# Tuning a Nanobody Against an Oxidative Damage Protection Protein

The target is the oxidative damage protection protein from Gemmatimonadota, possibly shown here as a single domain.

Target sequence: MAVITCARCGLEGESQAFKPLPTEFGQRIYDTICKTCWAEWLKTQQQLINHYGLVPHQPKAKELLLRNMEQFLFGEGAADSIP

Starting nanobody, the binder: QVQLVETGGGLVQPGGSLKLSCAASGSLSSFLSIGWYRQAPGKQRELVATMLIGGRTYSEDSVKGRFTISRDNAKNTVYLQMNSLKPEDTAVYYCNALDLFNIFAEYWGQGTQVTVSS

The two are predicted to dock like this:
Amino acid sequence: MAVITCARCGLEGESQAFKPLPTEFGQRIYDTICKTCWAEWLKTQQQLINHYGLVPHQPKAKELLLRNMEQFLFGEGAADSIP
Amino acid sequence: QVQLVETGGGLVQPGGSLKLSCAASGSLSSFLSIGWYRQAPGKQRELVATMLIGGRTYSEDSVKGRFTISRDNAKNTVYLQMNSLKPEDTAVYYCNALDLFNIFAEYWGQGTQVTVSS
């Protein structure tokens, strides 16, 4: 694992052990998002699943989670608010 | 490396029952959800039923009331109890799991054939 300057929090932190997605977006996360910020996303993901009653196998649920992931990590894409 | 192994498929008459098992190589608590897809010849693979971490379940409308998903955490096994089987239920049934920490990481079993025929 490498130490990186995280694109989300701006702090030096450990990179992730593996690429979370097999895409260019996944490579960007792997290269630029620290383990701590990724863990915060996972907590937000669970909150979204619970709030909206998502079934993560469904394509629409994955699309919603991906849009929120982009906004949460990089400030990009349309995100749904959690009250 | 996660492995999922399905058993319990076979030939059954309409109105009959089968119980499918999916044994995981590790703890079921490592999955955000685990459940069953099926694919009939010439059709797209479709979600049949799934159980999320925490116990919430989902079933496709065509199987509600007939199929029940359950688990045995001690055996790292998920079950699909299929009752009142119809010829339309004929398909290869696949176990599928989503990783708890990355919902884009999916694990698949090899499939087990279910045939409902006179």

Every structure and every binding effect described here is computed; none has been measured.

## S33D and R56V

The first variant carries two substitutions in the binder, S33D in CDR1 and R56V in CDR2. Together they are predicted to impair binding, so the parent sequence stays as it is. Residues are numbered sequentially along each chain. In the parent, S33 hydrogen-bonds to the target's H57, while the R56 side chain hydrogen-bonds to the backbone of G53 and L54 and rests on G53. The variant has no reliably modelled pose, so its new contacts can't be read. One likely factor is that valine's side chain cannot form hydrogen bonds as arginine's does.

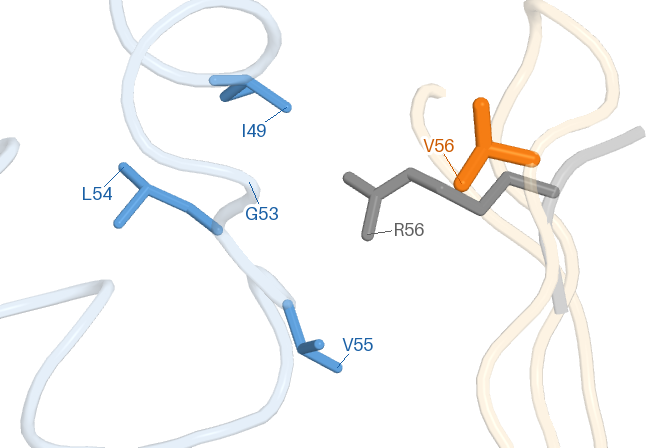
Close-up of R56V, with the old side chain in gray, the new one in orange, and target residues I49, G53, L54 and V55 in blue. Only one of the repeated predictions is pictured each time, with dashes for its possible hydrogen bonds; the text follows the consensus of the predictions, so the two can differ.

## F101W and I103M

Now two CDR3 substitutions, F101W and I103M. This variant ranks better than the parent and becomes the new parent sequence. Before the change, F101 sits against the target's L42, and I103 touches L65 while its backbone hydrogen-bonds to K62. Afterward, W101 keeps L42 and adds a backbone hydrogen bond to W38. M103 gives up its backbone bond but reaches Q45, P56, K62 and L65. The larger side chains probably cover more of the target's surface, though the pair can't tell us which one matters more.

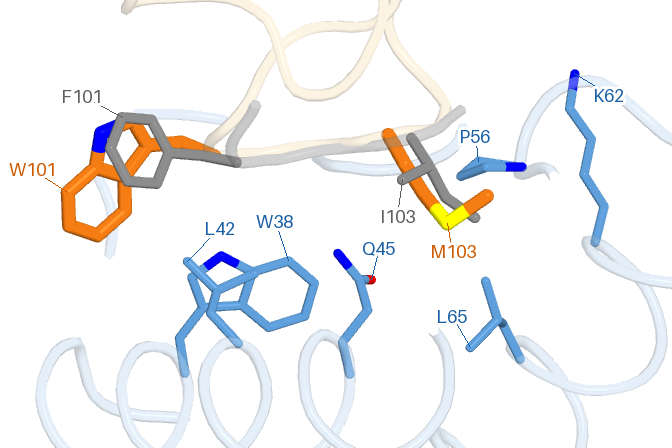
Close-up of F101W and I103M beside target residues W38, L42, Q45, P56, K62 and L65.

## R56L

Back to CDR2, with R56L on its own. The modelled interaction gets weaker, and the substitution is not carried forward. Arginine's side chain hydrogen-bonds to the backbone of L54 and lies against G53; leucine touches N50 instead. Some contacts appear elsewhere: L52 meets I49, I53 meets Q46, and W101 meets W38. Others vanish, including Y58's hydrogen bond to Q58, W101's backbone bond to W38, and M103's contact with Q45. Leucine is nonpolar, so it likely can't make up for the lost polar contact with the loop.

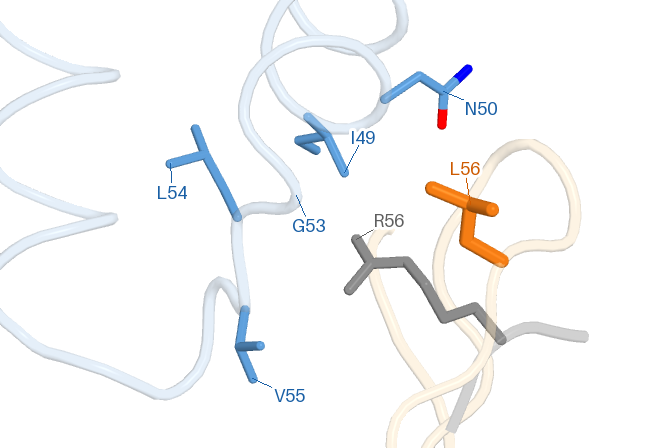
Close-up of R56L beside target residues I49, N50, G53, L54 and V55.

## S33V and L98R

This variant pairs S33V in CDR1 with L98R in CDR3. It ranks far worse, and the parent sequence holds. In the parent, S33 hydrogen-bonds to H57, and L98 nestles against P56 and H57. The model finds no dependable placement for the variant, so we can't trace where either new side chain goes. A plausible reading is that a charged arginine suits the spot beside P56 poorly, but S33V changes at the same time, and its share is unknown.

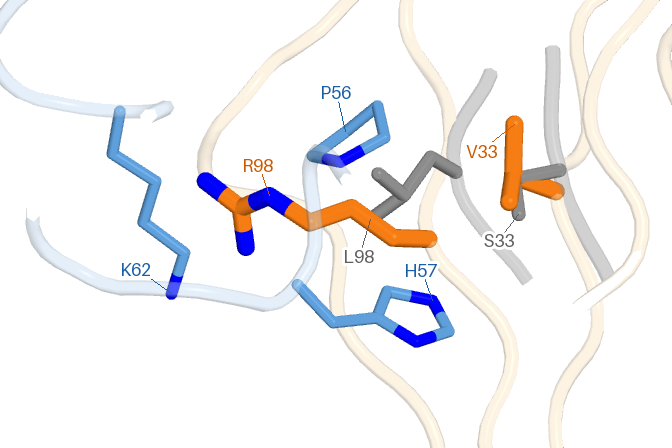
Close-up of S33V and L98R beside target residues P56, H57 and K62.

## R56I and L98H

Here R56I in CDR2 comes with L98H in CDR3. The combination is predicted to be severely damaging, and the parent sequence is kept. What is at stake is R56's hydrogen bond to the backbone of L54, its contact with G53, and L98's contact with P56 and H57. Again the modelled pose is too uncertain to show what replaces them. Isoleucine cannot supply arginine's side-chain hydrogen bond, and histidine is more polar than leucine. Either change could contribute, and this pair doesn't separate them.

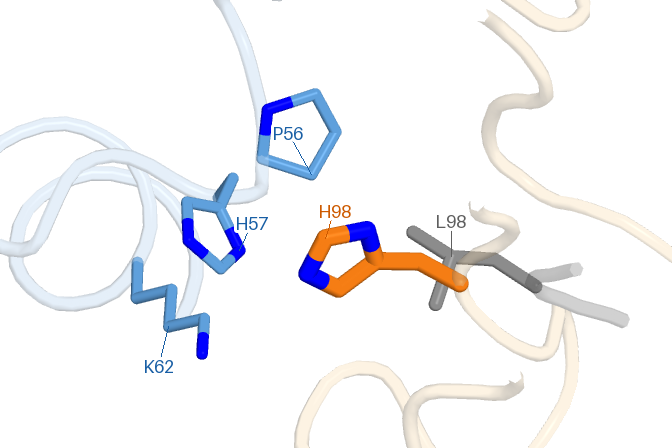
Close-up of L98H beside target residues P56, H57 and K62.

## N96G

A single substitution in CDR3: N96G. It is expected to reduce affinity by a large margin, so it is dropped. In the parent, N96 hydrogen-bonds to the target's H57. Glycine at the same position only grazes that histidine. With just one edit in play, the reading is fairly direct: glycine has no side chain to make the hydrogen bond, and that loss probably accounts for much of the drop.

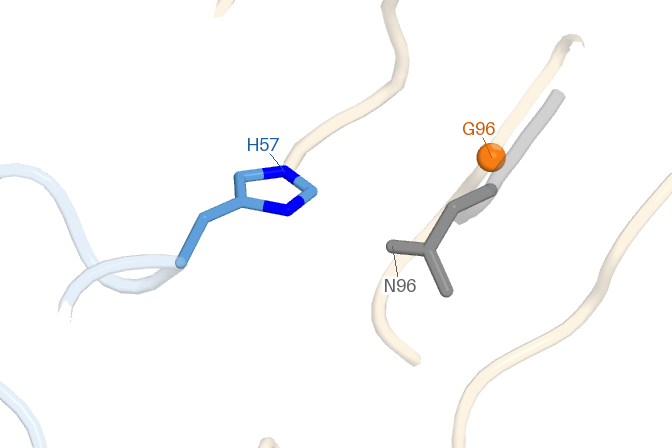
Close-up of N96G beside target residue H57.

## M103P and E106D

Two CDR3 positions change here, through M103P and E106D. The variant ranks worse, leaving the parent in place. M103 spans Q45, P56, K62 and L65; P103 touches only Q45, though its backbone hydrogen-bonds to K62. E106 forms a salt bridge with K62, while D106 makes no lasting contact with the target. Elsewhere, F104 gains K62 and W101 loses its backbone bond to W38. Aspartate has the same charge as glutamate but is shorter, which may explain the missing salt bridge. The proline changes too, so the blame stays shared.

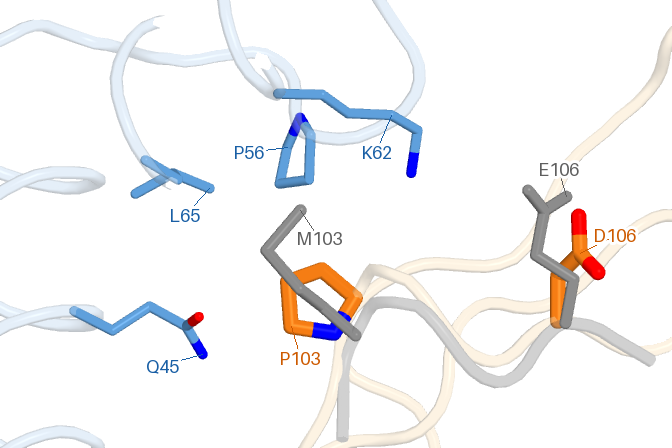
Close-up of M103P and E106D beside target residues Q45, P56, K62 and L65.

## L32Q and F104I

Next come L32Q in CDR1 and F104I in CDR3. Binding is predicted to suffer badly, and neither substitution is kept. In the parent, L32 lies against I49 and P56, and F104 sits against L21 and M69. All four partners are largely nonpolar. The variant's pose can't be trusted, so its contacts remain unknown. Glutamine brings polarity to a greasy patch, and isoleucine lacks phenylalanine's aromatic ring; either could weaken the fit.

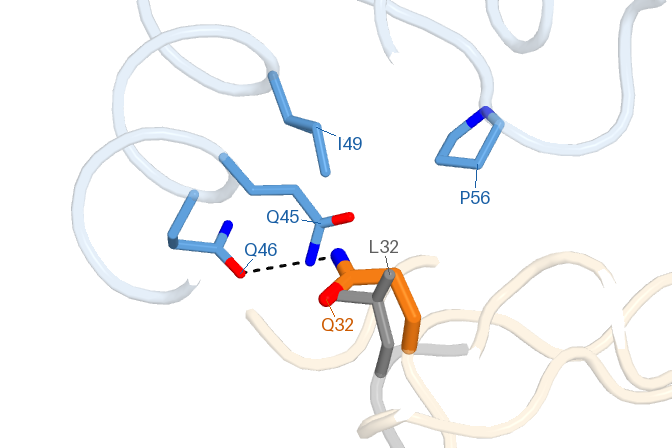
Close-up of L32Q beside target residues Q45, Q46, I49 and P56.

## L52D

In CDR2, L52D is tested alone. It is predicted to improve binding, and the variant becomes the parent sequence. The contacts don't make this easy to explain. L52 rests on the target's P56, whereas D52 has no lasting target contact at all. Nearby, the framework residue Y37 exchanges its packing against H57 for a hydrogen bond to that residue's backbone. Whether that exchange accounts for the gain is unclear. What we can say is that the leucine's contact with P56 appears dispensable in this model.

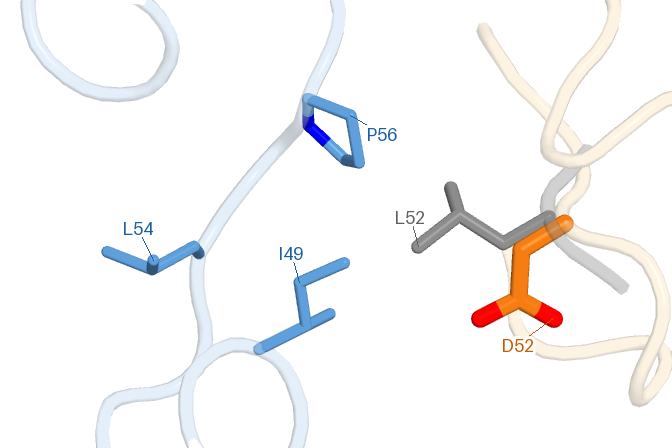
Close-up of L52D beside target residues I49, L54 and P56.

## I34V and N102E

This variant combines I34V in CDR1 with N102E in CDR3. It ranks far worse than the parent, which stays unchanged. I34 makes only marginal contact with H57. N102 does more: it sits against F18 and P20, and its side chain hydrogen-bonds to the backbone of P20. No credible pose emerges for the variant. Glutamate is longer than asparagine and negatively charged, so it may fit poorly beside that loop, though the pairing leaves room for doubt.

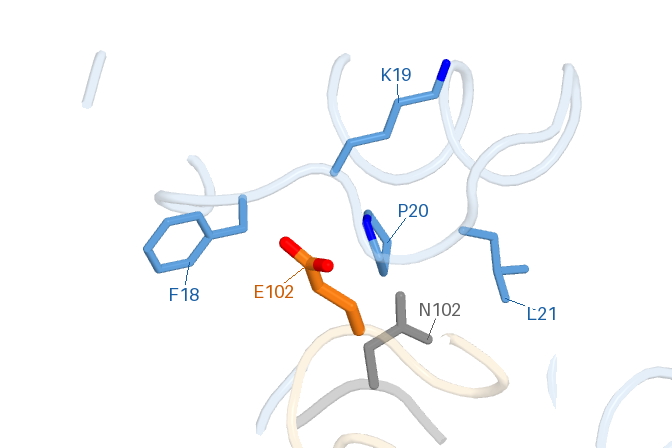
Close-up of N102E beside target residues F18, K19, P20 and L21.

## M103I

Position 103 is changed by itself, through M103I. The modelled interaction gets much weaker, and the methionine remains. Isoleucine still touches K62 and L65, and its backbone forms a hydrogen bond to K62. Missing are the contacts with Q45 and P56. Methionine's longer, unbranched side chain probably reaches partners that isoleucine cannot, and here the extra backbone bond doesn't compensate.

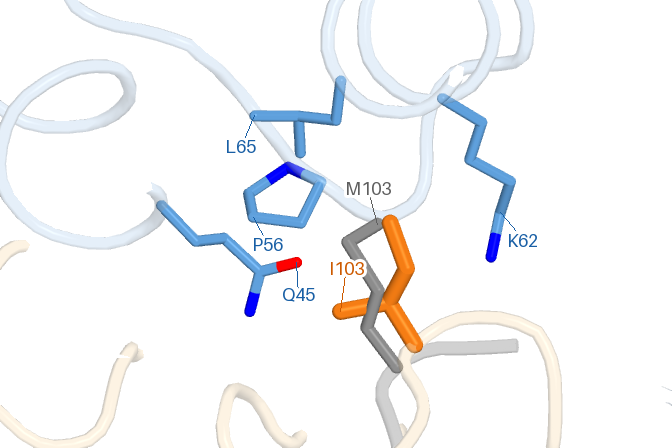
Close-up of M103I beside target residues Q45, P56, K62 and L65.

## Y58N and L98V

Y58N in CDR2 is joined by L98V in CDR3. The pair ranks worse, so the parent carries on. Y58 leans on V55 and hydrogen-bonds to Q58; N58 keeps V55 but loses the bond. V98 still touches P56 and H57, just as leucine does. Around them, S33 gains P56, Y37 gains H57, and L47 gains Q58, while M103 loses Q45 and P56, and F104 loses M69. Both new side chains are smaller, which may loosen the surrounding packing.

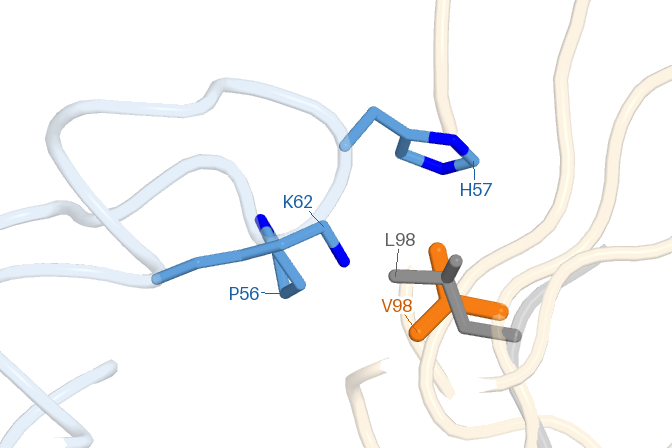
Close-up of L98V beside target residues P56, H57 and K62.

## T50Q and N96L

Two binder residues facing H57 change together: T50Q in CDR2 and N96L in CDR3. The result is predicted to be strongly damaging, and the parent is retained. T50 rests against H57, and N96 hydrogen-bonds to it. With the variant's pose unresolved, neither replacement contact can be described. Leucine's nonpolar side chain can't form N96's hydrogen bond, which offers a partial explanation; the effect of the larger glutamine can't be separated out.

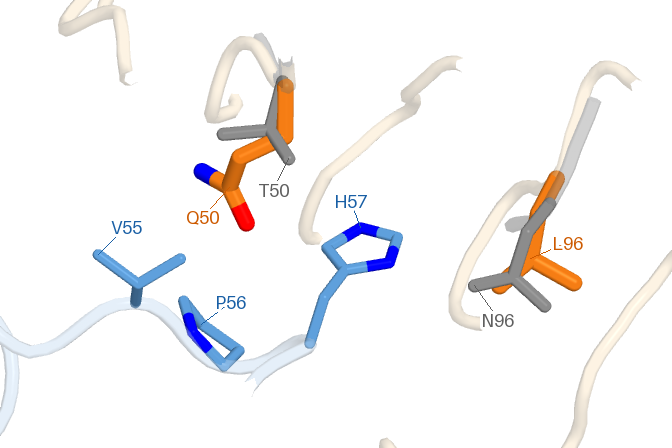
Close-up of T50Q and N96L beside target residues V55, P56 and H57.

## W101L and N102W

Neighbors in CDR3 change here, with W101L and N102W. The variant ranks far worse and is set aside. W101 sits against L42, and its backbone hydrogen-bonds to W38; L101 scarcely meets either residue. N102 touches F18 and P20 and hydrogen-bonds to P20's backbone, whereas W102 rests on P20 and W38 without that bond. So a tryptophan one position along doesn't replace the original arrangement, perhaps because its bulk displaces a smaller, polar side chain.

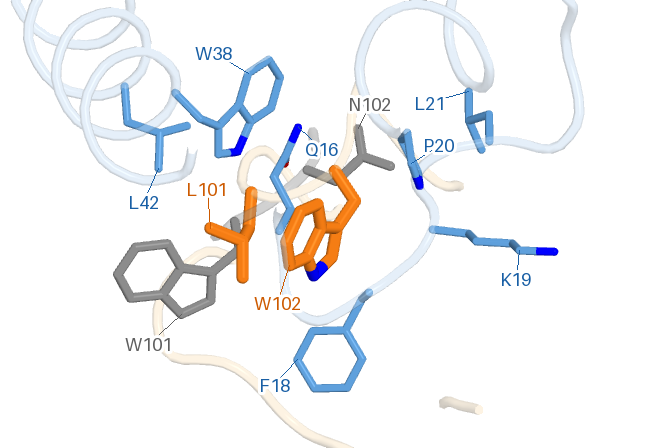
Close-up of W101L and N102W beside target residues Q16, F18, K19, P20, L21, W38 and L42.

## Y58Q and M103N

This time Y58Q in CDR2 accompanies M103N in CDR3. Affinity is expected to fall sharply, and the parent sequence stands. Y58 contributes its contact with V55 and a hydrogen bond to Q58, while M103 covers Q45, P56, K62 and L65. The variant isn't placed with any certainty, so its own contacts stay unknown. Asparagine is shorter and more polar than methionine, and is probably a poor substitute for that broad contact.

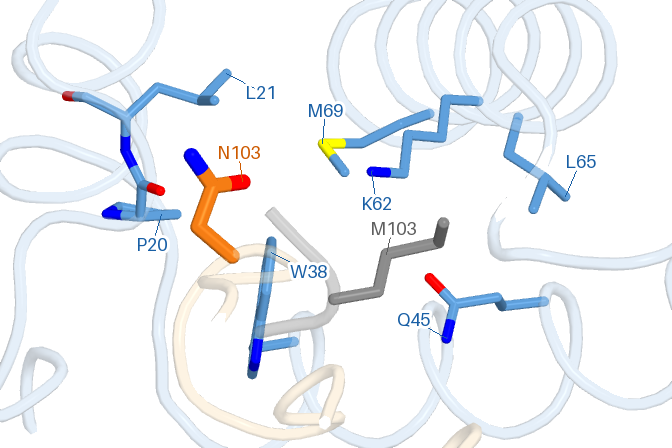
Close-up of M103N, with the variant laid onto the earlier design's pose, beside target residues P20, L21, W38, Q45, K62, L65 and M69.

## T50N

CDR2 again, with T50N alone. It is predicted to impair binding greatly, so threonine stays. Yet both residues rest against H57, and W101 even gains contact with W38. The listed contacts simply don't explain the size of this loss. Asparagine is somewhat larger and more polar than threonine, but pinning the result on either property would be a guess.

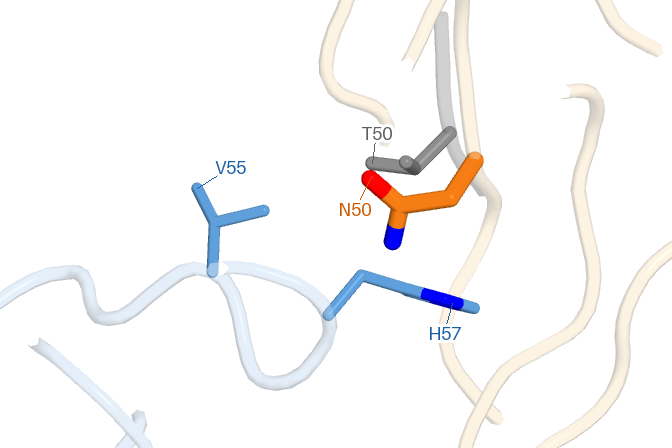
Close-up of T50N beside target residues V55 and H57.

## N102S and A105I

Two more CDR3 substitutions arrive together, N102S and A105I. The variant is predicted to be advantageous and becomes the parent sequence. S102 keeps the side-chain hydrogen bond to P20's backbone and the contact with P20, but gives up F18. A105 has no lasting target contact, and I105 just brushes P20. The bigger shift is next door: W101 gains Q16, F18 and K19 while losing L42. S33 also loses its packing against H57. The smaller serine may leave W101 more room, but the pair doesn't show which substitution helps.

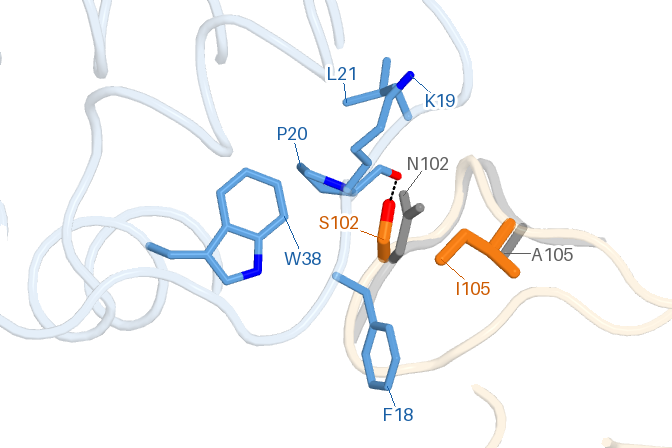
Close-up of N102S and A105I beside target residues F18, K19, P20, L21 and W38.

## N96L and W101Y

In CDR3, N96L is combined with W101Y. This variant ranks worse, and the parent sequence is unchanged. N96's hydrogen bond to H57 gives way to a glancing touch from L96. W101 spans Q16, F18, K19, P20 and W38; Y101 keeps F18, W38 and the backbone bond to W38, and adds a hydrogen bond to Q16. S33 regains H57 and I105 gains F18, but R56 loses its contact with G53 and its hydrogen bond to that backbone. Tyrosine's smaller ring likely covers less surface, and the lost asparagine may matter as well.

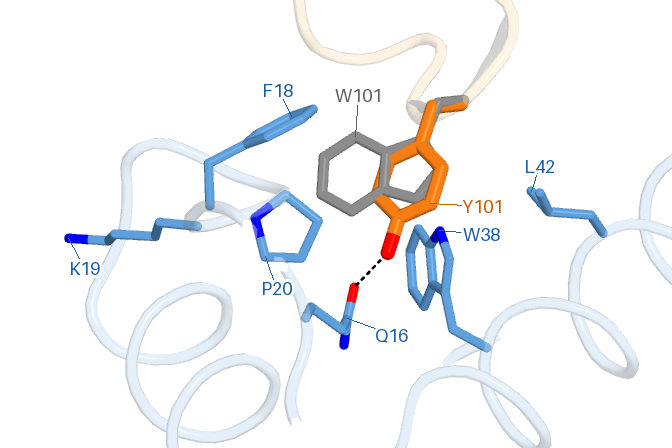
Close-up of W101Y beside target residues Q16, F18, K19, P20, W38 and L42.

## The overall best

The best design carries F101W, I103M, L52D, N102S and A105I, and it is predicted to bind far better than the starting nanobody.

Final nanobody sequence: QVQLVETGGGLVQPGGSLKLSCAASGSLSSFLSIGWYRQAPGKQRELVATMDIGGRTYSEDSVKGRFTISRDNAKNTVYLQMNSLKPEDTAVYYCNALDLWSMFIEYWGQGTQVTVSS

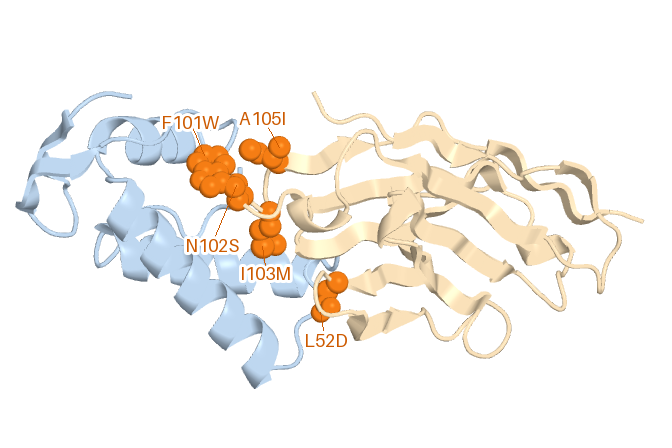
The whole final complex, with the target in pale blue, the binder in pale orange, and the side chains that differ from the start as orange spheres.

## What this target wants from a binder

Start with the target's H57. The predictions favor small or medium polar side chains facing it: asparagine at 96 and threonine at 50. Glycine at 96 and asparagine at 50 are each strongly unfavorable alone. Serine at 33 also bonds to H57, but its replacements were tested only in pairs.

Along the G53–Q58 loop, arginine at 56 is favored for its side-chain hydrogen bonds to the backbone. Leucine alone ranks worse there, and valine and isoleucine fare no better in pairs. Tyrosine at 58 looks useful, and leucine at 98 suits P56 and H57, though the evidence for both comes from paired changes.

On the helices, methionine at 103 is the clearest preference: long, flexible and nonpolar. Isoleucine alone costs a great deal, and the pairs containing proline or asparagine also rank worse. Leucine at 32, phenylalanine at 104 and glutamate at 106, with its salt bridge to K62, all fit their surroundings, but no single substitution isolates them.

Near F18, P20 and W38, the predictions favor a broad aromatic tryptophan at 101 beside a small polar residue at 102. Serine appears in the best design, while the pairs with glutamate or tryptophan at 102 do much worse. The contribution of isoleucine at 105 remains open.

Finally, aspartate at 52 is favored even without a lasting contact of its own, a reminder that counting contacts doesn't explain everything. What the predictions advise against is trimming side chains that reach their partners, putting charge or extra polarity into nonpolar patches, and giving up hydrogen bonds to H57 or the loop backbone.